# Shaping a minibinder against a rubrerythrin-domain protein

The target is a rubrerythrin diiron-binding domain-containing protein from a Thermoprotei archaeon. Its site is a helical surface where nonpolar side chains lie among glutamates and arginines.

Target sequence: MPHTIADILKAAIGLEKKMSEFYRKFAEVVPAHRVLLLRFSSDEIRHAEILTQLIEEAGSAILNQPAPRAVEEALSRAREDGHRLVRVVDSLRRGGRVEREVLYQVMIANEECSMEFYRALHGSLSPEGKRALLKILEEEYEHLEAARRLRTRIQGL

Starting binder, 67 residues: SSPLKRRLLERLLEADVPADIFRRAIEAFSDAVIRAELEGGFSRGEIDRKGARAGNRVLDAYLRRAQ

The predicted pose of the binder on its target:
């Protein structure tokens, strides 16, 4: 069943909120990076707010359009990575031990997937929506670079 | 955030590049920045310029083939 653009934006909001929760839990178990990870958590909530505003401001003509195939494919990949994200968050909630390398792998995979998802979605939005996605993409890119730097440091020591 | 990084993202989006080109351009930018940071001795501006050259090289090559 094809999604509408509205469905896609709602899915994006859910993904952003789950990433926010992931960063909060990550910050609890790796105190050395607490300030950075809590900032990333806050960024993901702000992205959810931006996307909510896009839905409120978009016209029904845009919102009711079927999503392009590329967007459907990107959503499918994001949901698959999201299952692993959910499982890691659930493990952390239960006090389970999750190796740092797994936390970085999940972080990198989901940030990469998020960027690809927003890339695919960009063309379906108004000029205002495109500007909002660019801002989100800029911040996701900062998250990805940070994750790669953190992972490189861990592997070196 | 870097204006050069934002410009690359704008160019990639405006060109509607395939997913693999988007990933490669971003990775090229990021790899060049991280390598320059590890090497040391560069200003932030020079580091960002190195990233931009690497990322835009990927995009420019794609655009030449797609034209």
């Amino acid at each position: 069943m094809p999604h509408t653009i509205a469905d896609i934006l709602k899915a994006a909001i859910g993904l952003e909120k789950k990433m926010s929760e992931f960063y909060r839990k990550f910050a609890e178990v790796v105190p050395a990076h607490r300030v950075l990870l809590l900032r990333f958590s806050s960024d993901e909530i702000r992205h959810a707010e931006i996307l909510t505003q896009l839905i409120e401001e978009a016209g029904s003509a845009i919102l009711n359009q079927p999503a392009p195939r590329a967007v459907e494919e990107a959503l499918s990949r994001a949901r698959e990575d999201g299952h692993r994200l959910v499982r890691v968050v659930d493990s952390l909630r239960r006090g389970g031990r999750v190796e740092r390398e797994v936390l970085y792998q999940v972080m990198i995979a989901n940030e990469e997937c998020s960027m690809e998802f927003y890339r695919a979605l960009h063309g379906s939005l108004s000029p205002e929506g495109k500007r909002a996605l660019l801002k989100i993409l800029e911040e996701e890119y900062e998250h990805l670079e940070a994750a790669r730097r953190l992972r490189t440091r861990i592997q070196g020591l | 955030s870097s204006p050069l990084k934002r410009r690359l993202l704008e160019r990639l989006l405006e060109a509607d590049v395939p997913a693999d080109i988007f990933r490669r351009a971003i990775e090229a930018f990021s790899d060049a920045v991280i390598r320059a940071e590890l090497e040391g001795g560069f200003s932030r501006g020079e580091i960002d310029r190195k990233g931009a050259r690497a990322g835009n090289r990927v995009l420019d090559a794609y655009l030449r083939r797609a034209q």

All structures and outcomes described here are model predictions, and none comes from an experiment.

The binder's helix 1 lies against target residues including H122, L134, L137 and E138, while helix 2 reaches M115, E116, R148 and R149. Both meet the target's R119 and Y141. Throughout, residues numbered above 100 are the target's and the rest are the binder's. Each step starts from the running best and is compared with it.

## The surface around R119

Q: How does the replacement F22E, in helix 2, change the starting design?

A: Predicted affinity is far lower. F22 rests against M115 and R119, whereas the glutamate variant cannot be placed reliably on the target. Glutamate could in principle pair with arginine, but that probably cannot make up for losing a ring that covers nonpolar surface. F22 stays.

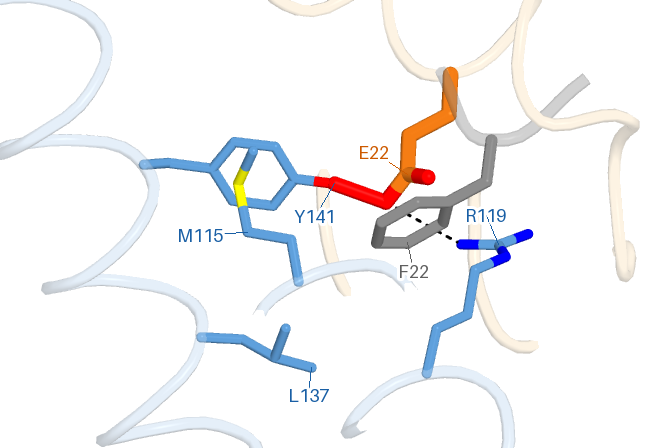
F22E beside target M115, R119, L137 and Y141, with the old side chain gray, the new one orange and target residues blue. Throughout, dashed lines are the polar contacts of just the one model drawn; the text goes by what most predictions agree on, which may be fewer bonds.

Q: What follows from L13I in helix 1 together with E37Q in helix 2?

A: The calculation strongly disfavors the pair. L13 touches R119, H122 and L137, while isoleucine, branching closer to the backbone, keeps only H122. Neutral Q37 gives up a salt bridge to R149 and only grazes it. Either loss could matter, and neither replacement is kept.

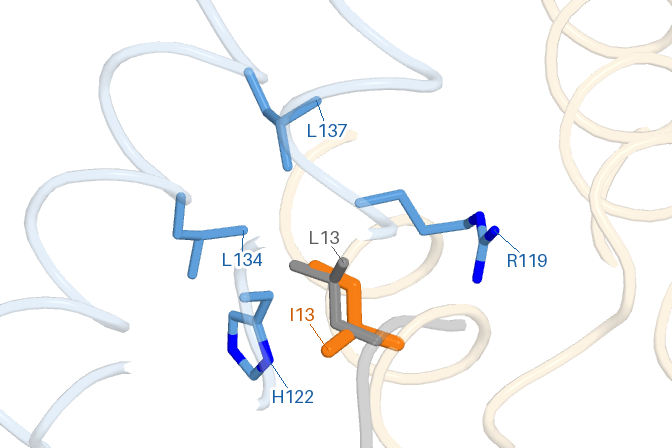
L13I with target R119, H122, L134 and L137.

## Helices 1 and 2 along the site

Q: What happens with K5R in helix 1 and A19S in helix 2?

A: Predicted affinity is higher, and both enter the running best. K5 lies against Y141 and forms salt bridges with E142 and E145; arginine keeps the Y141 and E145 contacts. A19 only brushes R119, whereas serine's hydroxyl makes a hydrogen bond to E116. The binder's V33 also comes against E145. This step alone cannot apportion the gain.

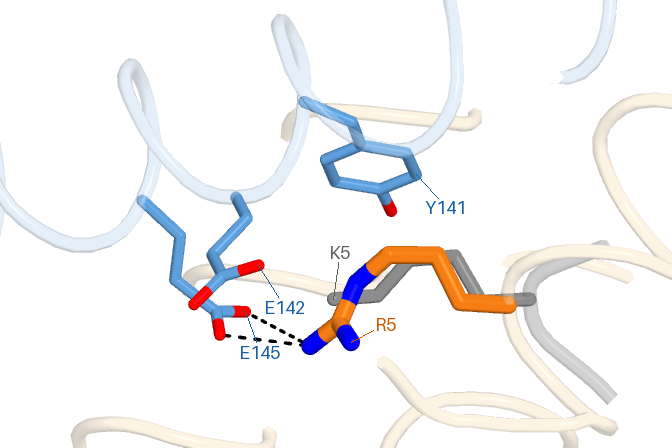
K5R with target Y141, E142 and E145.

Q: Suppose R5K restores the lysine while L38A shortens a side chain in helix 2. What results?

A: This variant is disfavored by the calculation and set aside. Lysine keeps arginine's contacts with Y141 and E145, and alanine loses only a glancing touch on L157. Elsewhere, however, packing is lost between L9 and L137, V33 and E145, and I34 and R148. The helices may sit differently, through either replacement.

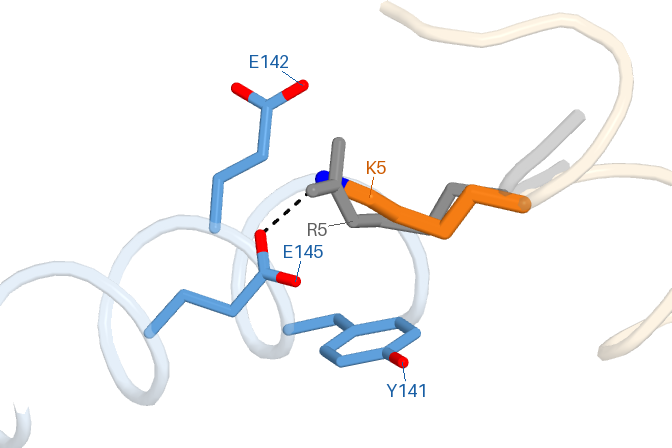
R5K with target Y141, E142 and E145.

Q: How does the binder fare with L13P in helix 1 and E27H in helix 2?

A: Its predicted affinity is much lower. Beforehand, L13 covers R119, H122 and L137, and E27 pairs with R148 while sitting near the like-charged E112. Afterward, no dependable bound arrangement emerges. Proline lacks the backbone NH used in helical hydrogen bonds and is a plausible cause, though removing the glutamate may contribute. Both are dropped.

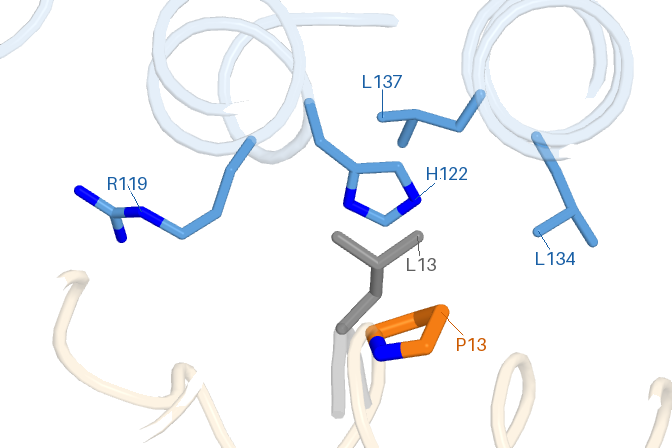
L13P laid onto the earlier design's pose, with target R119, H122, L134 and L137.

Q: What is the effect of R5L in helix 1 combined with I26P in helix 2?

A: The combination is heavily disfavored by the calculation, so the running best stands. R5 meets Y141 and E145, and I26 nestles against M115 and Y141; the variant's placement is too uncertain to assign contacts. Proline probably distorts helix 2 while removing nonpolar bulk. Leucine's own effect cannot be separated out.

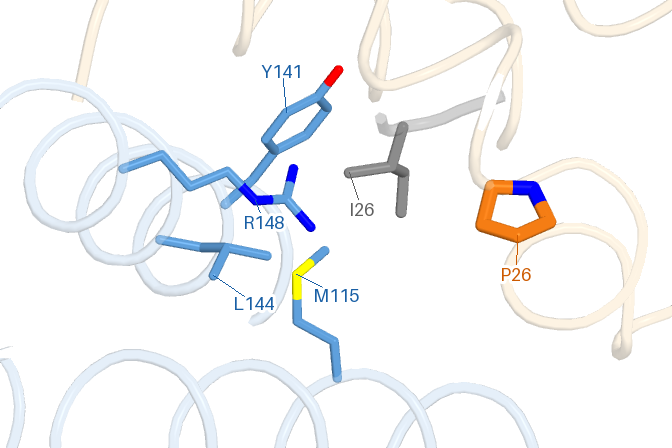
I26P superimposed on the earlier design's pose, with target M115, Y141, L144 and R148.

## Helix 2 opposite M115 and E116

Q: F22Y adds a hydroxyl to the ring in helix 2. What does that do?

A: Predicted affinity is essentially unchanged, and F22 is retained. Tyrosine preserves the packing against M115 and R119 and adds a hydrogen bond to the M115 backbone, while the binder's S30 gains one to E145. The shared ring seems to be what counts, perhaps because new hydrogen bonds merely replace bonds to water.

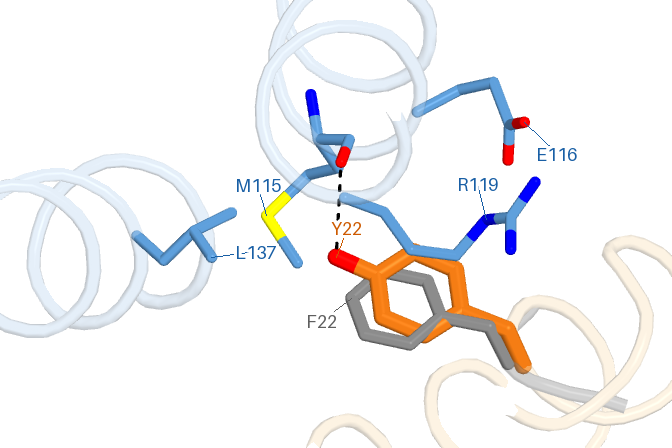
F22Y with target M115, E116, R119 and L137.

Q: What comes of E10I in helix 1 alongside S19A in helix 2?

A: The calculation shows no real preference, and neither is adopted. Isoleucine leans on L134 as glutamate does. Alanine loses the hydrogen bond to E116, only skimming that residue and R119, and S30 again bonds to E145. Both positions may be tolerant, or opposing effects may cancel.

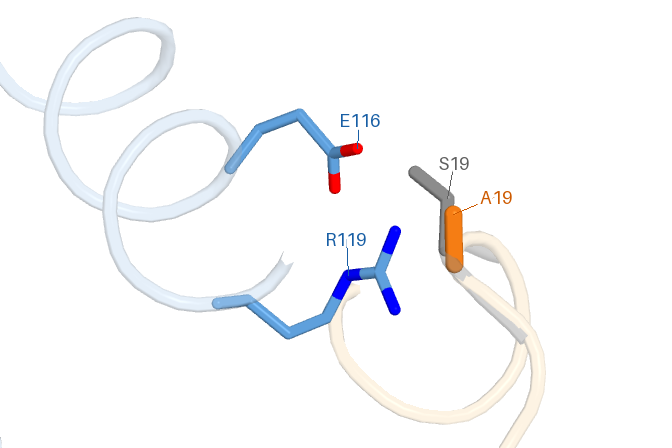
S19A with target E116 and R119.

Q: How does F22Q, an amide in place of the ring, compare?

A: It gives far lower predicted affinity and is discarded. Glutamine hydrogen-bonds to R119 and the M115 backbone and still lies along R119, but the packing against M115 disappears. New contacts elsewhere, including a salt bridge from D16 to R119, do not compensate. With the glutamate and tyrosine results, this suggests that position 22 needs a broad nonpolar face.

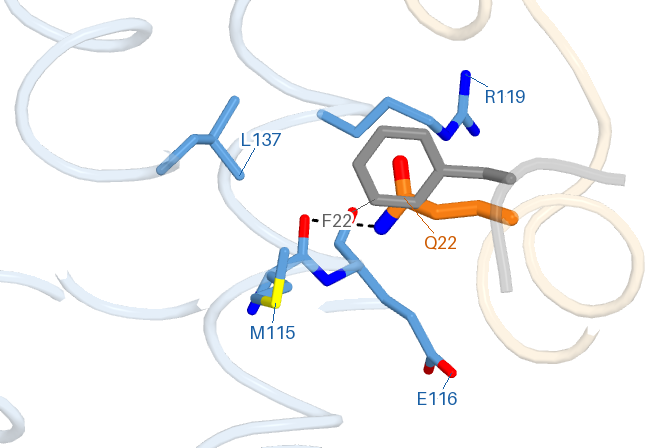
F22Q with target M115, E116, R119 and L137.

## Helix 3

Q: What do D48E and A66R, both in helix 3, bring?

A: The pair is favored by the calculation and joins the running best. Neither position has a lasting contact with the target, before or after. In helix 2, S30 gains packing and a hydrogen bond with E145, but that bond also appears in steps with no benefit, so the contacts do not readily explain the result. An indirect effect is possible, since glutamate generally suits helices better than aspartate.

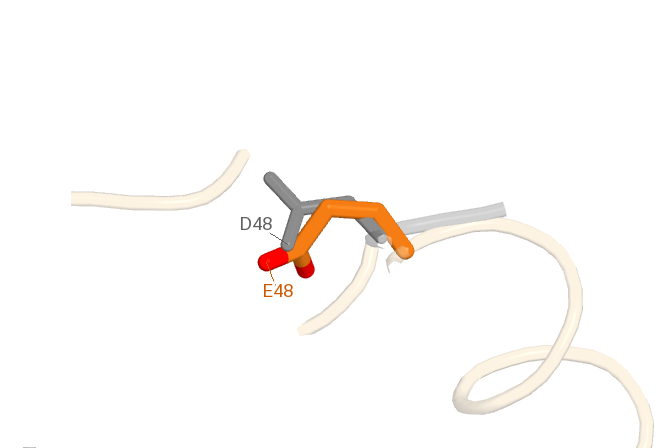
D48E, with no target residue near enough to be drawn.

## The patch from M115 to Y141

Q: What happens when L13I in helix 1 and F22Q in helix 2 are made together?

A: Predicted affinity falls steeply, and both are rejected. I13 keeps R119 and H122 but loses L137. Q22 touches and hydrogen-bonds to R119 but loses M115. The links from S19 to E116, the I26 backbone to Y141, and E27 to R148 also vanish. Each replacement sheds a nonpolar partner it also shed earlier, which points to poorer coverage of this patch.

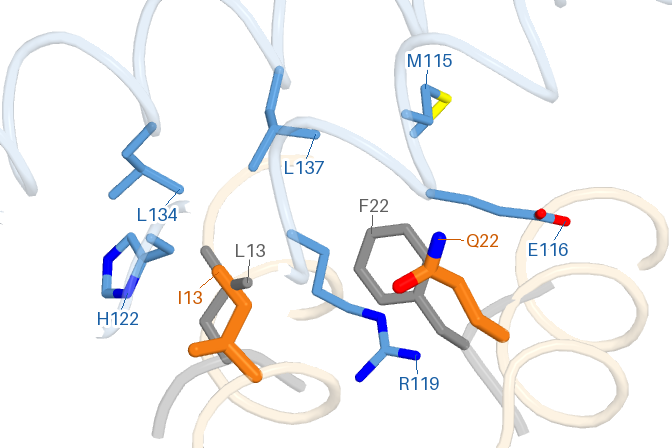
L13I and F22Q with target M115, E116, R119, H122, L134 and L137.

Q: What does S19A, in helix 2, do by itself?

A: It leaves predicted affinity about level, and S19 remains. The hydrogen bond to E116 gives way to faint contact with E116 and R119, so that bond appears to be worth little. This hints that K5R mattered more in the earlier pairing with A19S, although the binder has since changed.

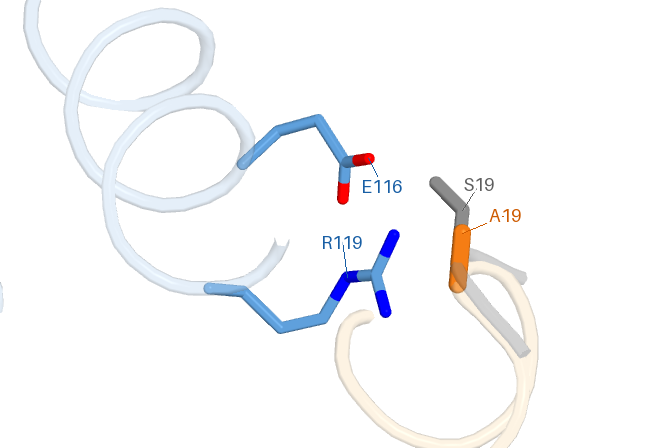
S19A beside target E116 and R119.

Q: E10W puts a large aromatic side chain on helix 1. How does it fare?

A: Predicted affinity is lower, so E10 stays. Tryptophan touches L134, as glutamate does, and finds no further partner, while S30 loses its packing and hydrogen bond with E145. Since isoleucine seemed tolerated here, bulk is a likelier problem than loss of charge.

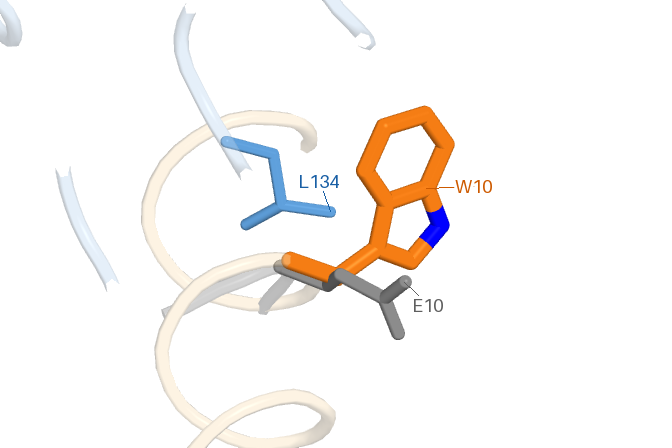
E10W with target L134.

Q: What is the outcome of L9Y in helix 1 with V33I in helix 2?

A: The calculation disfavors it by a wide margin, and neither is carried forward. In the running best, L9 sits among L134, L137, E138 and Y141, and V33 touches E145. With both enlarged, the model finds no convincing way to seat the binder. Tyrosine may overfill the space around position 9, but V33I cannot be cleared.

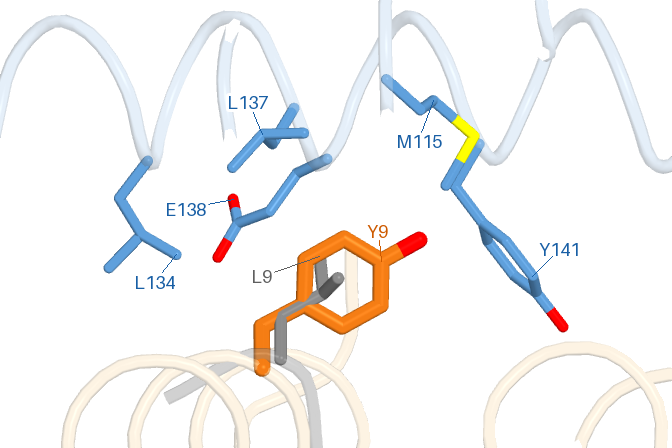
L9Y with target M115, L134, L137, E138 and Y141.

Q: And what of L9I in helix 1 with S19L in helix 2?

A: Much lower predicted affinity results, leaving the running best as it is. Isoleucine reaches the same target residues as L9. L19 trades the hydrogen bond to E116 for packing against E116 and R119, and the binder's R23 gains a salt bridge to E116. These contacts do not account for the drop. Branching at position 9 or bulk at position 19 might spoil the fit.

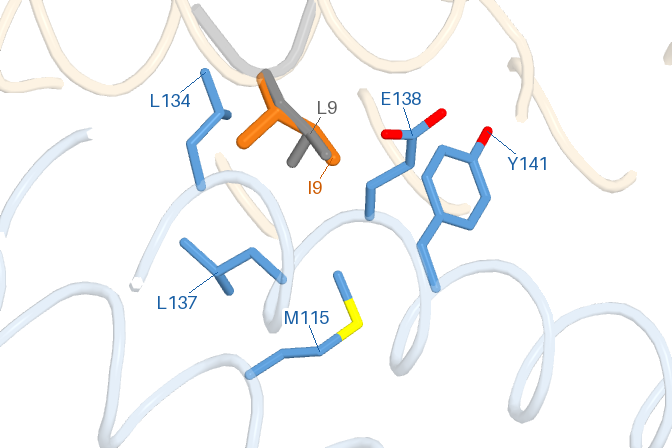
L9I with target M115, L134, L137, E138 and Y141.

Q: R5I exchanges a charged side chain in helix 1 for a nonpolar one. What follows?

A: The calculation favors it, and it becomes the running best. R5 touches Y141 and E142 and pairs with E145, whereas isoleucine keeps only Y141. S30 now settles against Y141, with a backbone hydrogen bond to it and another hydrogen bond to R148. Meanwhile, L9 loses L134 and Y141, and I26 loses its backbone bond to Y141. The rearrangement around this tyrosine apparently outweighs the lost salt bridge.

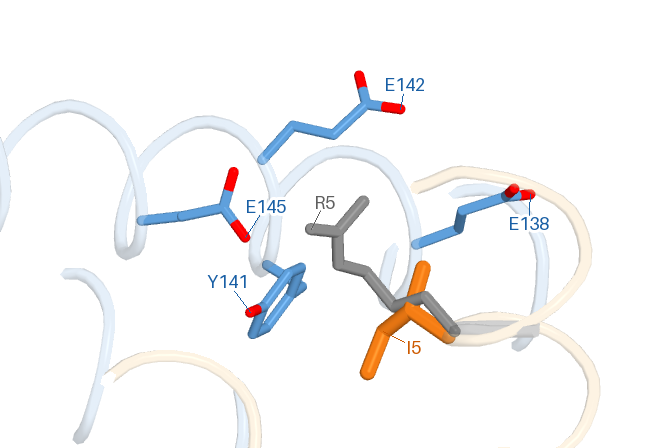
R5I with target E138, Y141, E142 and E145.

## The whole interface

The best design overall carries K5I, A19S, D48E and A66R relative to the start, and its predicted affinity is far higher.

Final sequence: SSPLIRRLLERLLEADVPSDIFRRAIEAFSDAVIRAELEGGFSRGEIERKGARAGNRVLDAYLRRRQ

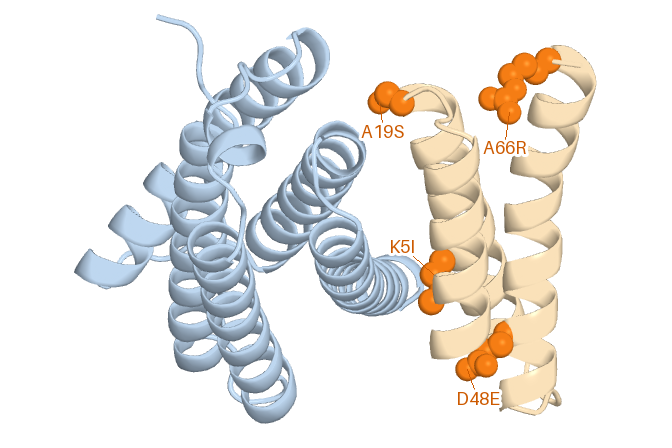
The final complex, with the target pale blue, the binder pale orange and side chains that differ from the start as orange spheres.

The predictions favor a binder that covers the target's M115, L137 and Y141 with well-fitted nonpolar side chains. The clearest requirement is an aromatic ring at position 22, either phenylalanine or tyrosine. Leucines at 9 and 13 and isoleucine at 26 also appear to carry the interface, though that evidence comes from paired replacements. Beside Y141, position 5 does better with isoleucine than arginine.

Around this core, the favored design keeps salt bridges from R6 to E138 and from E37 to R149. Position 19 accepts serine or alanine, and E48 with R66 is favored without steady target contact. The predictions argue against glutamate or glutamine at 22 and tryptophan at 10, and, less directly, against proline in the contacting helices or reshaping the leucines at 9 and 13.